Minibinder design against an Hpt domain-containing protein

The target is an Hpt domain-containing protein from Pleomorphomonas.

Target sequence: MNDDERMNGSPIDLRHLAEQTFGNAELEAEVLRLFLKQSRDCLDRLSATPDAGIAHLLLGSARGIGARAVAEAASALESALLRGSDGGADLVRLREAVAAATAFVEARLGGRG

Starting binder sequence: SEEEEEAERRRREYLGQILLMEVIVRFVIRKKNVSAADLEEIERAREAVLEAAERAEGFPEAYEEAMRVLRRIYLSN

Structure prediction before any mutation:
């Protein structure tokens, strides 16, 4: 099941992204660039200091563009931090999810059709 | 101050979605022939989102309404 989801699933829900960007490629690119900047900034800060608020910020950014795995990992990290856990395993998973989404976004912005 | 610090924390909770909305607002205004009435409607929707974020109440509803307004204006112009 999880392997099938990874093999068949896109890191970005493209239907959701199209809905948020009105089907416009220029707006899509602007929104995706915002996500790349936000996710990098959030991960840098989370790596330096666990912070549930920063995890929540990344959750919101990810939901906005349909980055479902990033949103799920950010939510898990936020929950762990609010429980008083250090969130280390959740941060590893979040990094992995962001890396996958970043690779997809970079390929899409590079115009590979 | 304490009030400014608390308002900043509440705003930070929704910052990602607010930044997304702001990108979309600027895009619609920049790329479309937006009437004065439509511009006022966009600004009201934007302000409602910011107020909902500061109150930490009603943000999902305000955000959805703002996106609905932006989509309608974008598609009709």
């Amino acid at each position: 099941m999880n392997d099938d989801e990874r093999m068949n699933g896109s890191p970005i829900d493209l239907r959701h992204l199209a809905e948020q960007t009105f089907g416009n490629a220029e707006l899509e690119a602007e929104v995706l660039r915002l996500f790349l900047k936000q996710s990098r900034d959030c991960l840098d800060r989370l790596s330096a200091t666990p912070d549930a608020g920063i995890a929540h910020l990344l959750l919101g950014s990810a939901r906005g563009i349909g980055a479902r795995a990033v949103a799920e990992a950010a939510s898990a990290l936020e929950s762990a931090l609010l429980r008083g856990s250090d969130g280390g395993a959740d941060l590893v998973r979040l990094r992995e999810a962001v890396a996958a989404a970043t690779a997809f976004v970079e390929a899409r912005l590079g115009g590979r059709g | 101050s304490e009030e400014e610090e608390e308002a900043e924390r509440r705003r930070r909770e929704y910052l990602g979605q607010i930044l997304l909305m702001e990108v979309i607002v600027r895009f619609v205004i920049r790329k479309k022939n937006v009437s004065a009435a439509d511009l006022e409607e966009i600004e009201r929707a934007r302000e409602a989102v910011l107020e909902a974020a500061e109150r930490a109440e009603g943000f999902p509803e305000a955000y959805e309404e703002a996106m609905r307004v932006l989509r309608r204006i974008y598609l009709s112009n």

All structures and outcomes described here are model predictions, not experimental results.

The first variant is R12->Q + P60->D. R12, in binder helix 1, only grazes target L57, and P60, in helix 3, has no lasting contact with the target. What the pair produces is tighter predicted binding, and it becomes the current lead. Q12 rests against target G53 and H56, and binder R9 gains a backbone hydrogen bond to H56. D60 still makes no lasting contact. The shorter glutamine may fit this surface better than arginine, though neither replacement is tested alone.

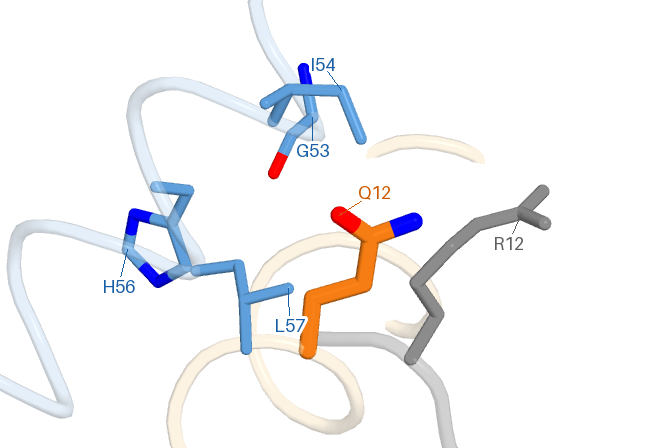
R12->Q near target G53, H56 and L57, with the old side chain in gray, the new one in orange and target residues in blue. Each close-up shows one of several predicted models, with close polar atoms joined by dashes; the text goes by what most predictions agree on, which may be fewer bonds.

Next comes E13->S + K31->Y, both in helix 1. In the current lead, E13 lies against target H56, hydrogen-bonds to it and forms a salt bridge with target R63, while K31 pairs with target E26. Predicted binding worsens, and the variant is dropped. S13 keeps only the packing with H56, Y31 just brushes E26, and binder R9 loses its backbone hydrogen bond. Both replacements remove a complementary charge, which probably accounts for the decline.

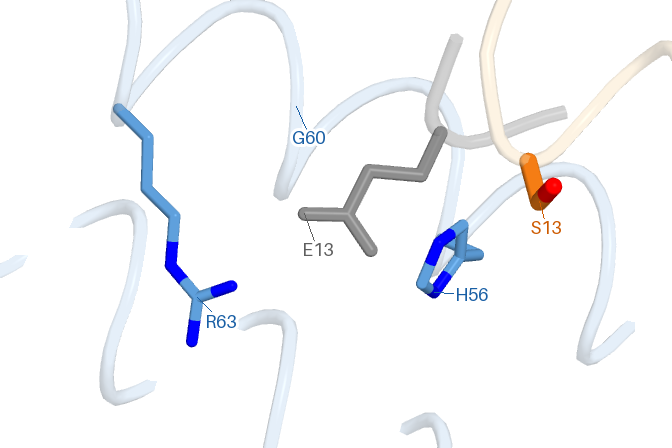
E13->S near target H56, G60 and R63.

F27->Y changes a helix 1 ring that sits against target N24, E26 and L27. The variant's predicted affinity decreases sharply, so the current lead stands. Y27 keeps those neighbors, adds hydrogen bonds to N24 and E26, and also reaches target E30. The contacts do not explain the loss, and extra hydrogen bonds evidently do not guarantee a better design.

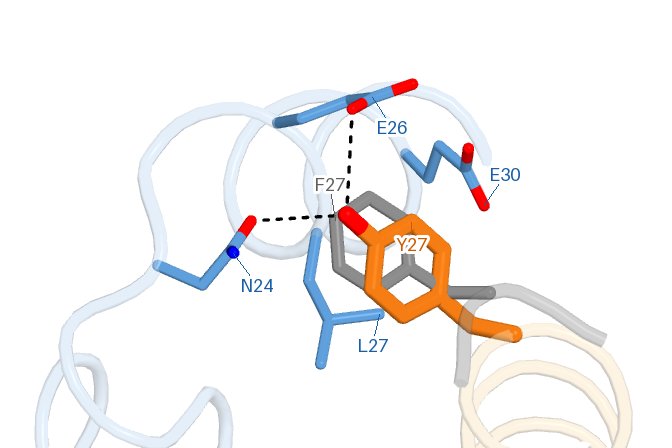
F27->Y near target N24, E26, L27 and E30.

K31->D + R71->F replaces the binder's partner for target E26 and a helix 3 arginine that leans on target F22. The pair is expected to lower affinity greatly and is not kept. F71 still meets F22, but D31 loses touch with the target, and binder R9's backbone hydrogen bond disappears. Putting an acid where lysine paired with a glutamate is a plausible cause, although F71 may contribute.

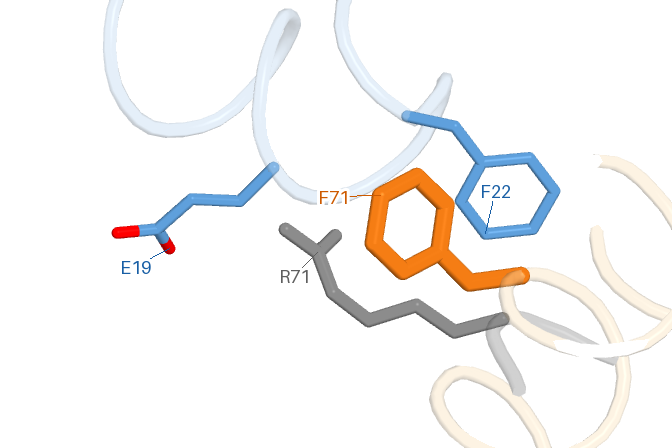
R71->F near target E19 and F22.

E13->D + F27->R alters the binder glutamate that engages target H56 and R63, along with the ring beside target N24, E26 and L27. What this produces is far weaker predicted binding, and it is discarded. The complex cannot be modelled with confidence, so no new contacts can be described. Aspartate may be too short to stand in for glutamate, or arginine may be a poor substitute for the flat, nonpolar ring.

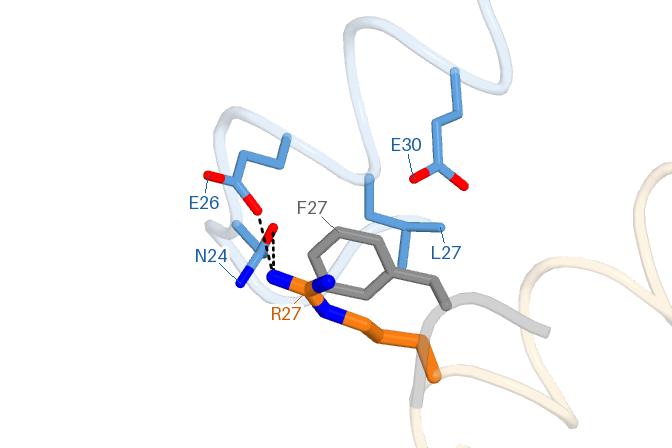
F27->R near target N24, E26, L27 and E30.

In L15->I + V23->A, both in helix 1, the original leucine lies against target L57 and the valine against target E30. Modelled binding worsens, leaving the current lead in place. I15 only skims L57, and A23 gives up E30 for a faint contact with target L34. Branching closer to the backbone at one position and shrinking the other probably loosens the fit.

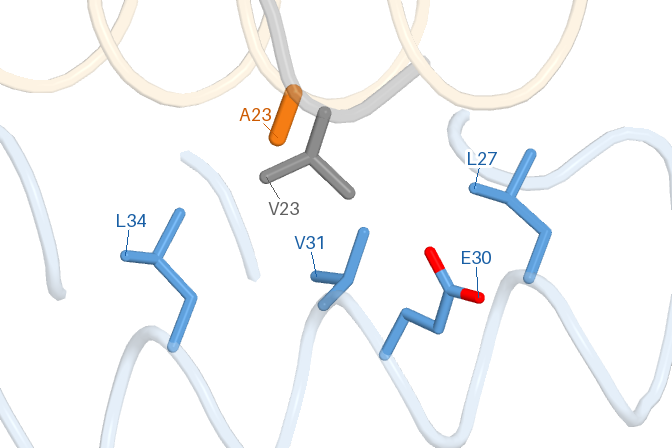
V23->A near target L27, E30, V31 and L34.

Q12->S + F27->M changes the binder glutamine next to target G53 and H56 and the ring next to target N24, E26 and L27. Computed affinity decreases steeply, and neither replacement is kept. S12 stays against H56 with a backbone hydrogen bond but leaves G53. M27 trades N24 for target E30, and binder R30 loses its salt bridge to E30. A flexible methionine may disturb this charged patch, though the smaller serine could share responsibility.

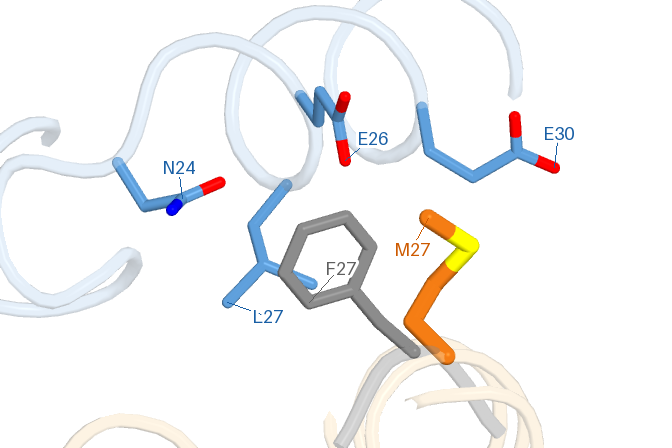
F27->M near target N24, E26, L27 and E30.

R10->L + Q17->M involves helix 1 residues at the margin of contact, R10 with target H56 and Q17 with target G60. The pair is expected to raise affinity greatly and becomes the current lead. L10 has no lasting contact, while M17 settles over target G60 and R63. Binder E13 now also reaches target L59, and binder D60 forms a salt bridge with R63, although binder R9 loses its backbone hydrogen bond. Glycine leaves room on a helix surface, and methionine probably fills it while lying along the arginine's nonpolar stem. L10 may also help indirectly.

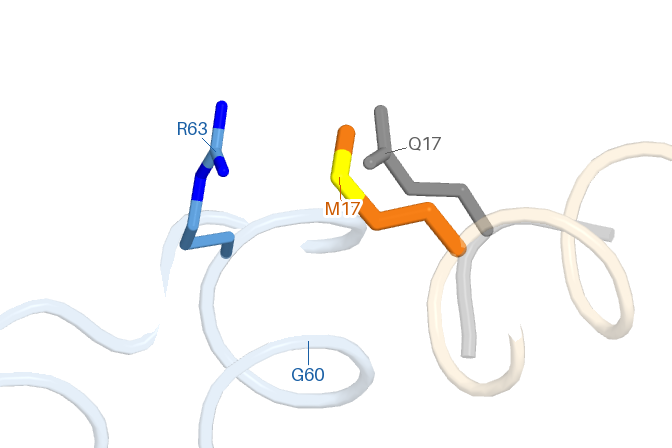
Q17->M near target G60 and R63.

R9->F + R71->I replaces the helix 1 arginine lying against target H56 and L82 and the helix 3 arginine at target F22. What results is much weaker predicted binding, so the current lead is unchanged. I71 still touches F22, but F9 makes no lasting contact. Binder E13 also loses target L59, and binder M17 and D60 both lose target R63. R9 may help seat this end of the helix, although the effect of I71 cannot be separated out.

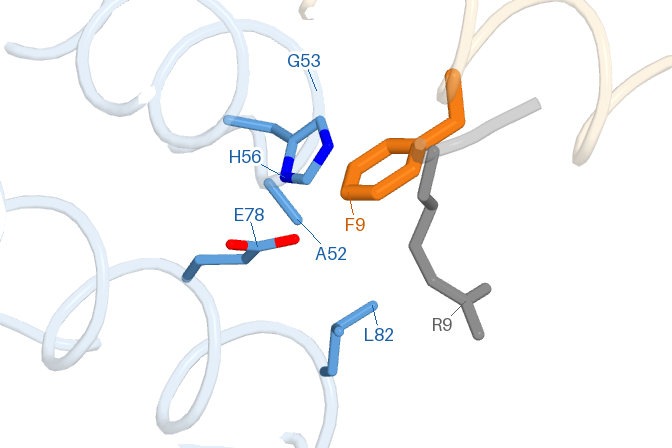
R9->F near target H56, E78 and L82.

L20->Q changes a helix 1 leucine nestled against target V31 and G64. Predicted binding improves, and this variant becomes the current lead. Binder Q20 keeps both contacts, adds target L34, and hydrogen-bonds to target Q38 and the backbone of target S61. The site looks largely nonpolar but has polar groups within reach. Glutamine probably suits it because its stem preserves the packing while its amide finds partners that leucine cannot use.

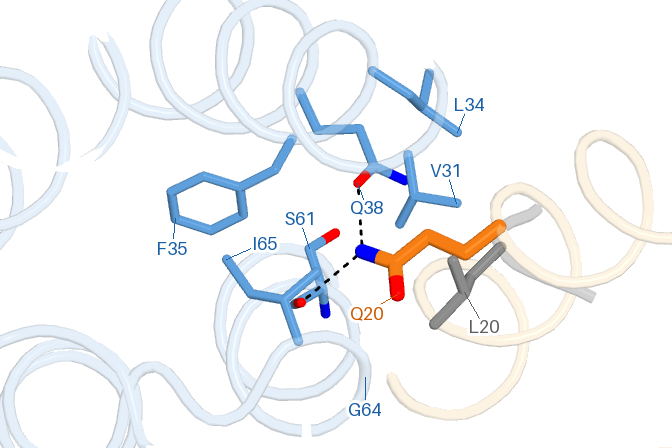
L20->Q near target V31, L34, Q38, S61 and G64.

L19->E + F27->Y combines a change to a helix 1 leucine, lightly touching target L34 and Q38, with a change to the ring at target N24, E26 and L27. The variant's predicted affinity is roughly maintained, and it is not adopted. E19 hydrogen-bonds to Q38, and Y27 keeps the ring's contacts while hydrogen-bonding to N24 and E26. The large penalty seen earlier with tyrosine is absent, perhaps because the binder has since changed or because E19 offsets it.

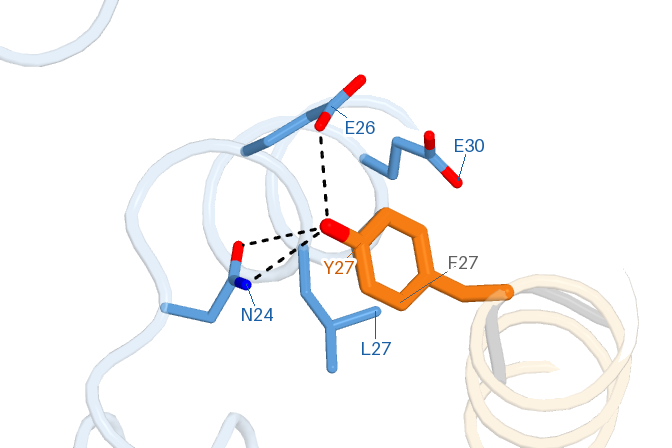
F27->Y near target N24, E26, L27 and E30.

F27->Y + L75->E pairs the same change, at the ring beside target N24, E26 and L27, with one at a helix 3 leucine that has no lasting target contact. The pair is expected to leave affinity about intact, and the current lead stays. Y27 makes the same hydrogen bonds, E75 stays clear of the target, and binder M67 comes against target Q20. With E19 absent here, tolerance of tyrosine more likely reflects the changes already in the current lead.

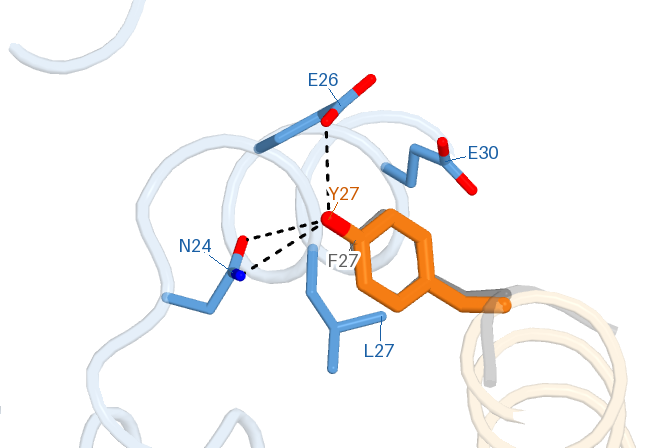
F27->Y near target N24, E26, L27 and E30.

L15->K + L19->E puts charges in place of the binder leucines that lie against target L57 and graze target L34 and Q38. What this produces is essentially unaltered predicted binding, and it is not carried forward. K15 still rests on L57, E19 hydrogen-bonds to Q38, and binder M17 extends to target G64. Lysine's long stem can apparently do leucine's job here, while the added hydrogen bond brings no clear net gain.

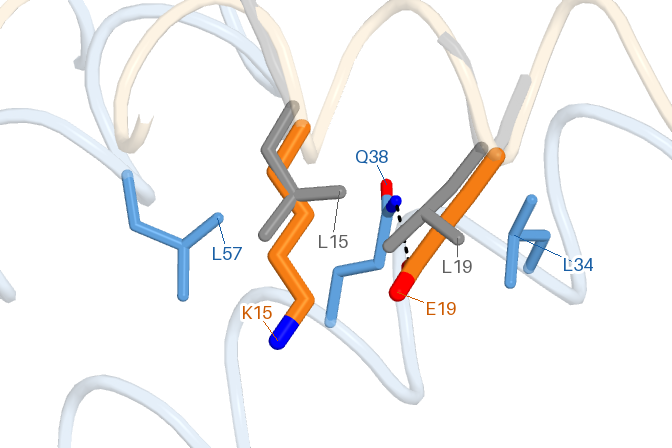
L15->K + L19->E near target L34, Q38 and L57.

E13->I + F27->Y replaces the binder glutamate that contacts target H56, L59 and R63, together with the ring at target N24, E26 and L27. Computed binding worsens greatly, and the variant is dropped. Y27 forms its usual hydrogen bonds. I13 stays against H56 with a backbone hydrogen bond but loses L59 and the R63 salt bridge. Binder R9 also leaves H56, and binder Q12 leaves target G53. Since tyrosine is tolerated in other variants of this lead, losing the glutamate is the likelier cause.

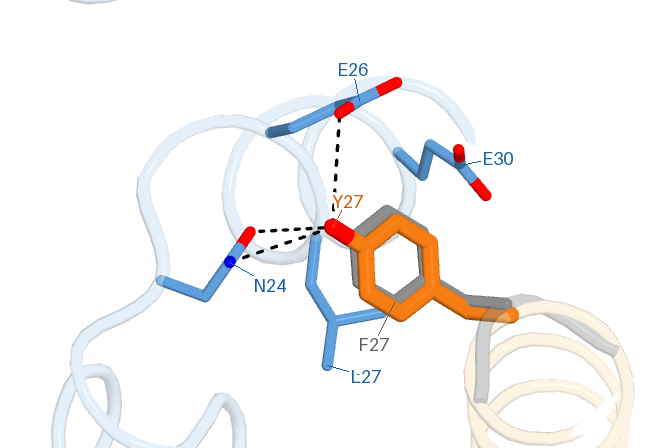
F27->Y near target N24, E26, L27 and E30.

L50->K changes a residue in binder helix 2 that has no lasting contact with the target. Predicted affinity is about maintained, and the current lead is retained. K50 makes no lasting contact either, which fits a position away from the interface.

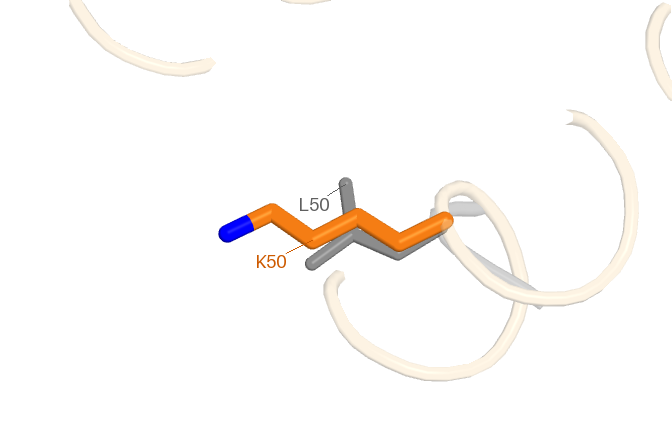
L50->K, with no target residue close enough to be drawn.

In Q20->E + D60->A, binder Q20 starts against target V31, L34 and G64, with hydrogen bonds to target Q38 and S61, while binder D60 pairs with target R63. The pair is expected to lower affinity severely and is not kept. E20 retains V31 and G64 but loses L34 and both hydrogen bonds. It bonds instead to the target's own Q20, as does binder Y63. A60 makes no lasting contact, and binder M17 loses R63. Glutamate carries a charge and cannot donate hydrogen bonds as an amide does, so it probably suits this site poorly, but the lost salt bridge may matter too.

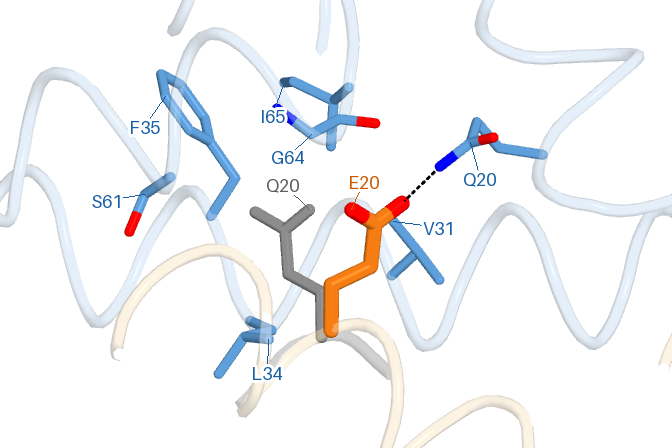
Binder Q20->E near target Q20, V31, L34, S61 and G64.

Q12->H + V28->F changes the binder glutamine against target G53 and a helix 1 valine that just reaches target F22. What this produces is far weaker predicted binding, and the current lead stands. H12 still meets G53, and F28 now lies against F22. The contacts do not account for the drop, though either ring might crowd its surroundings.

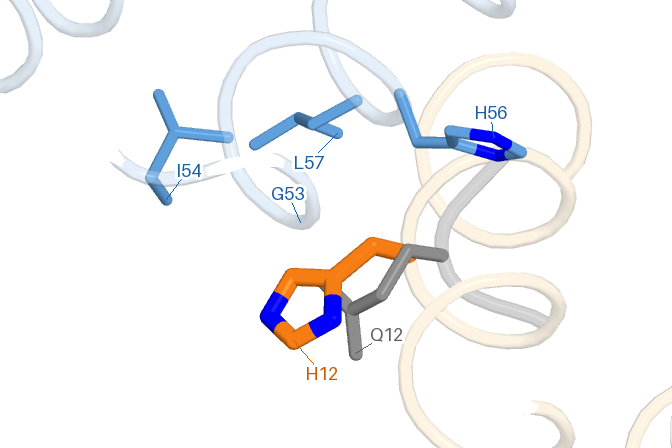
Q12->H near target G53, H56 and L57.

The best design overall carries R10->L + R12->Q + Q17->M + L20->Q + P60->D. It is predicted to bind far better than the starting binder, and its interface is modelled with confidence.

Final binder sequence: SEEEEEAERLRQEYLGMILQMEVIVRFVIRKKNVSAADLEEIERAREAVLEAAERAEGFDEAYEEAMRVLRRIYLSN

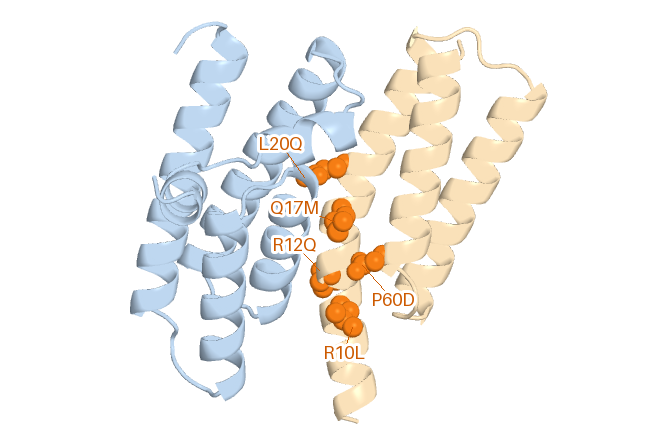
The whole final complex, with the target in pale blue, the binder in pale orange and side chains that differ from the start as orange spheres.

The predictions favor a binder whose helix 1 carries most of the interface, supported by helix 3. At the center, they favor a neutral amide at binder position 20, which fits among target V31, L34 and G64 and hydrogen-bonds to Q38 and S61. This is the only gain traced to a single replacement. Beside it, they favor a long nonpolar methionine at 17 over target G60 and R63, with binder E13 and D60 both pairing with R63. Near the start of the helix, they favor glutamine at 12 against target G53 and arginine at 9, which in the final design meets target H56 and L82 and forms a salt bridge with E78.

Farther along, the favored design holds binder F27 against target N24, E26 and L27, with binder R30 and K31 complementing target E30 and E26. Binder I24, L70, R71 and Y74 gather around target F22. Binder positions 15, 19, 50 and 75 appear to accept the charged residues tried, without predicted benefit.

The predictions argue against changing binder E13, removing the positive charges at 9, 31 or 71, putting an acid at 20, or giving up the aromatic ring at 27, where even tyrosine is at best neutral. Most of these cautions rest on paired replacements, so the share of each position remains uncertain.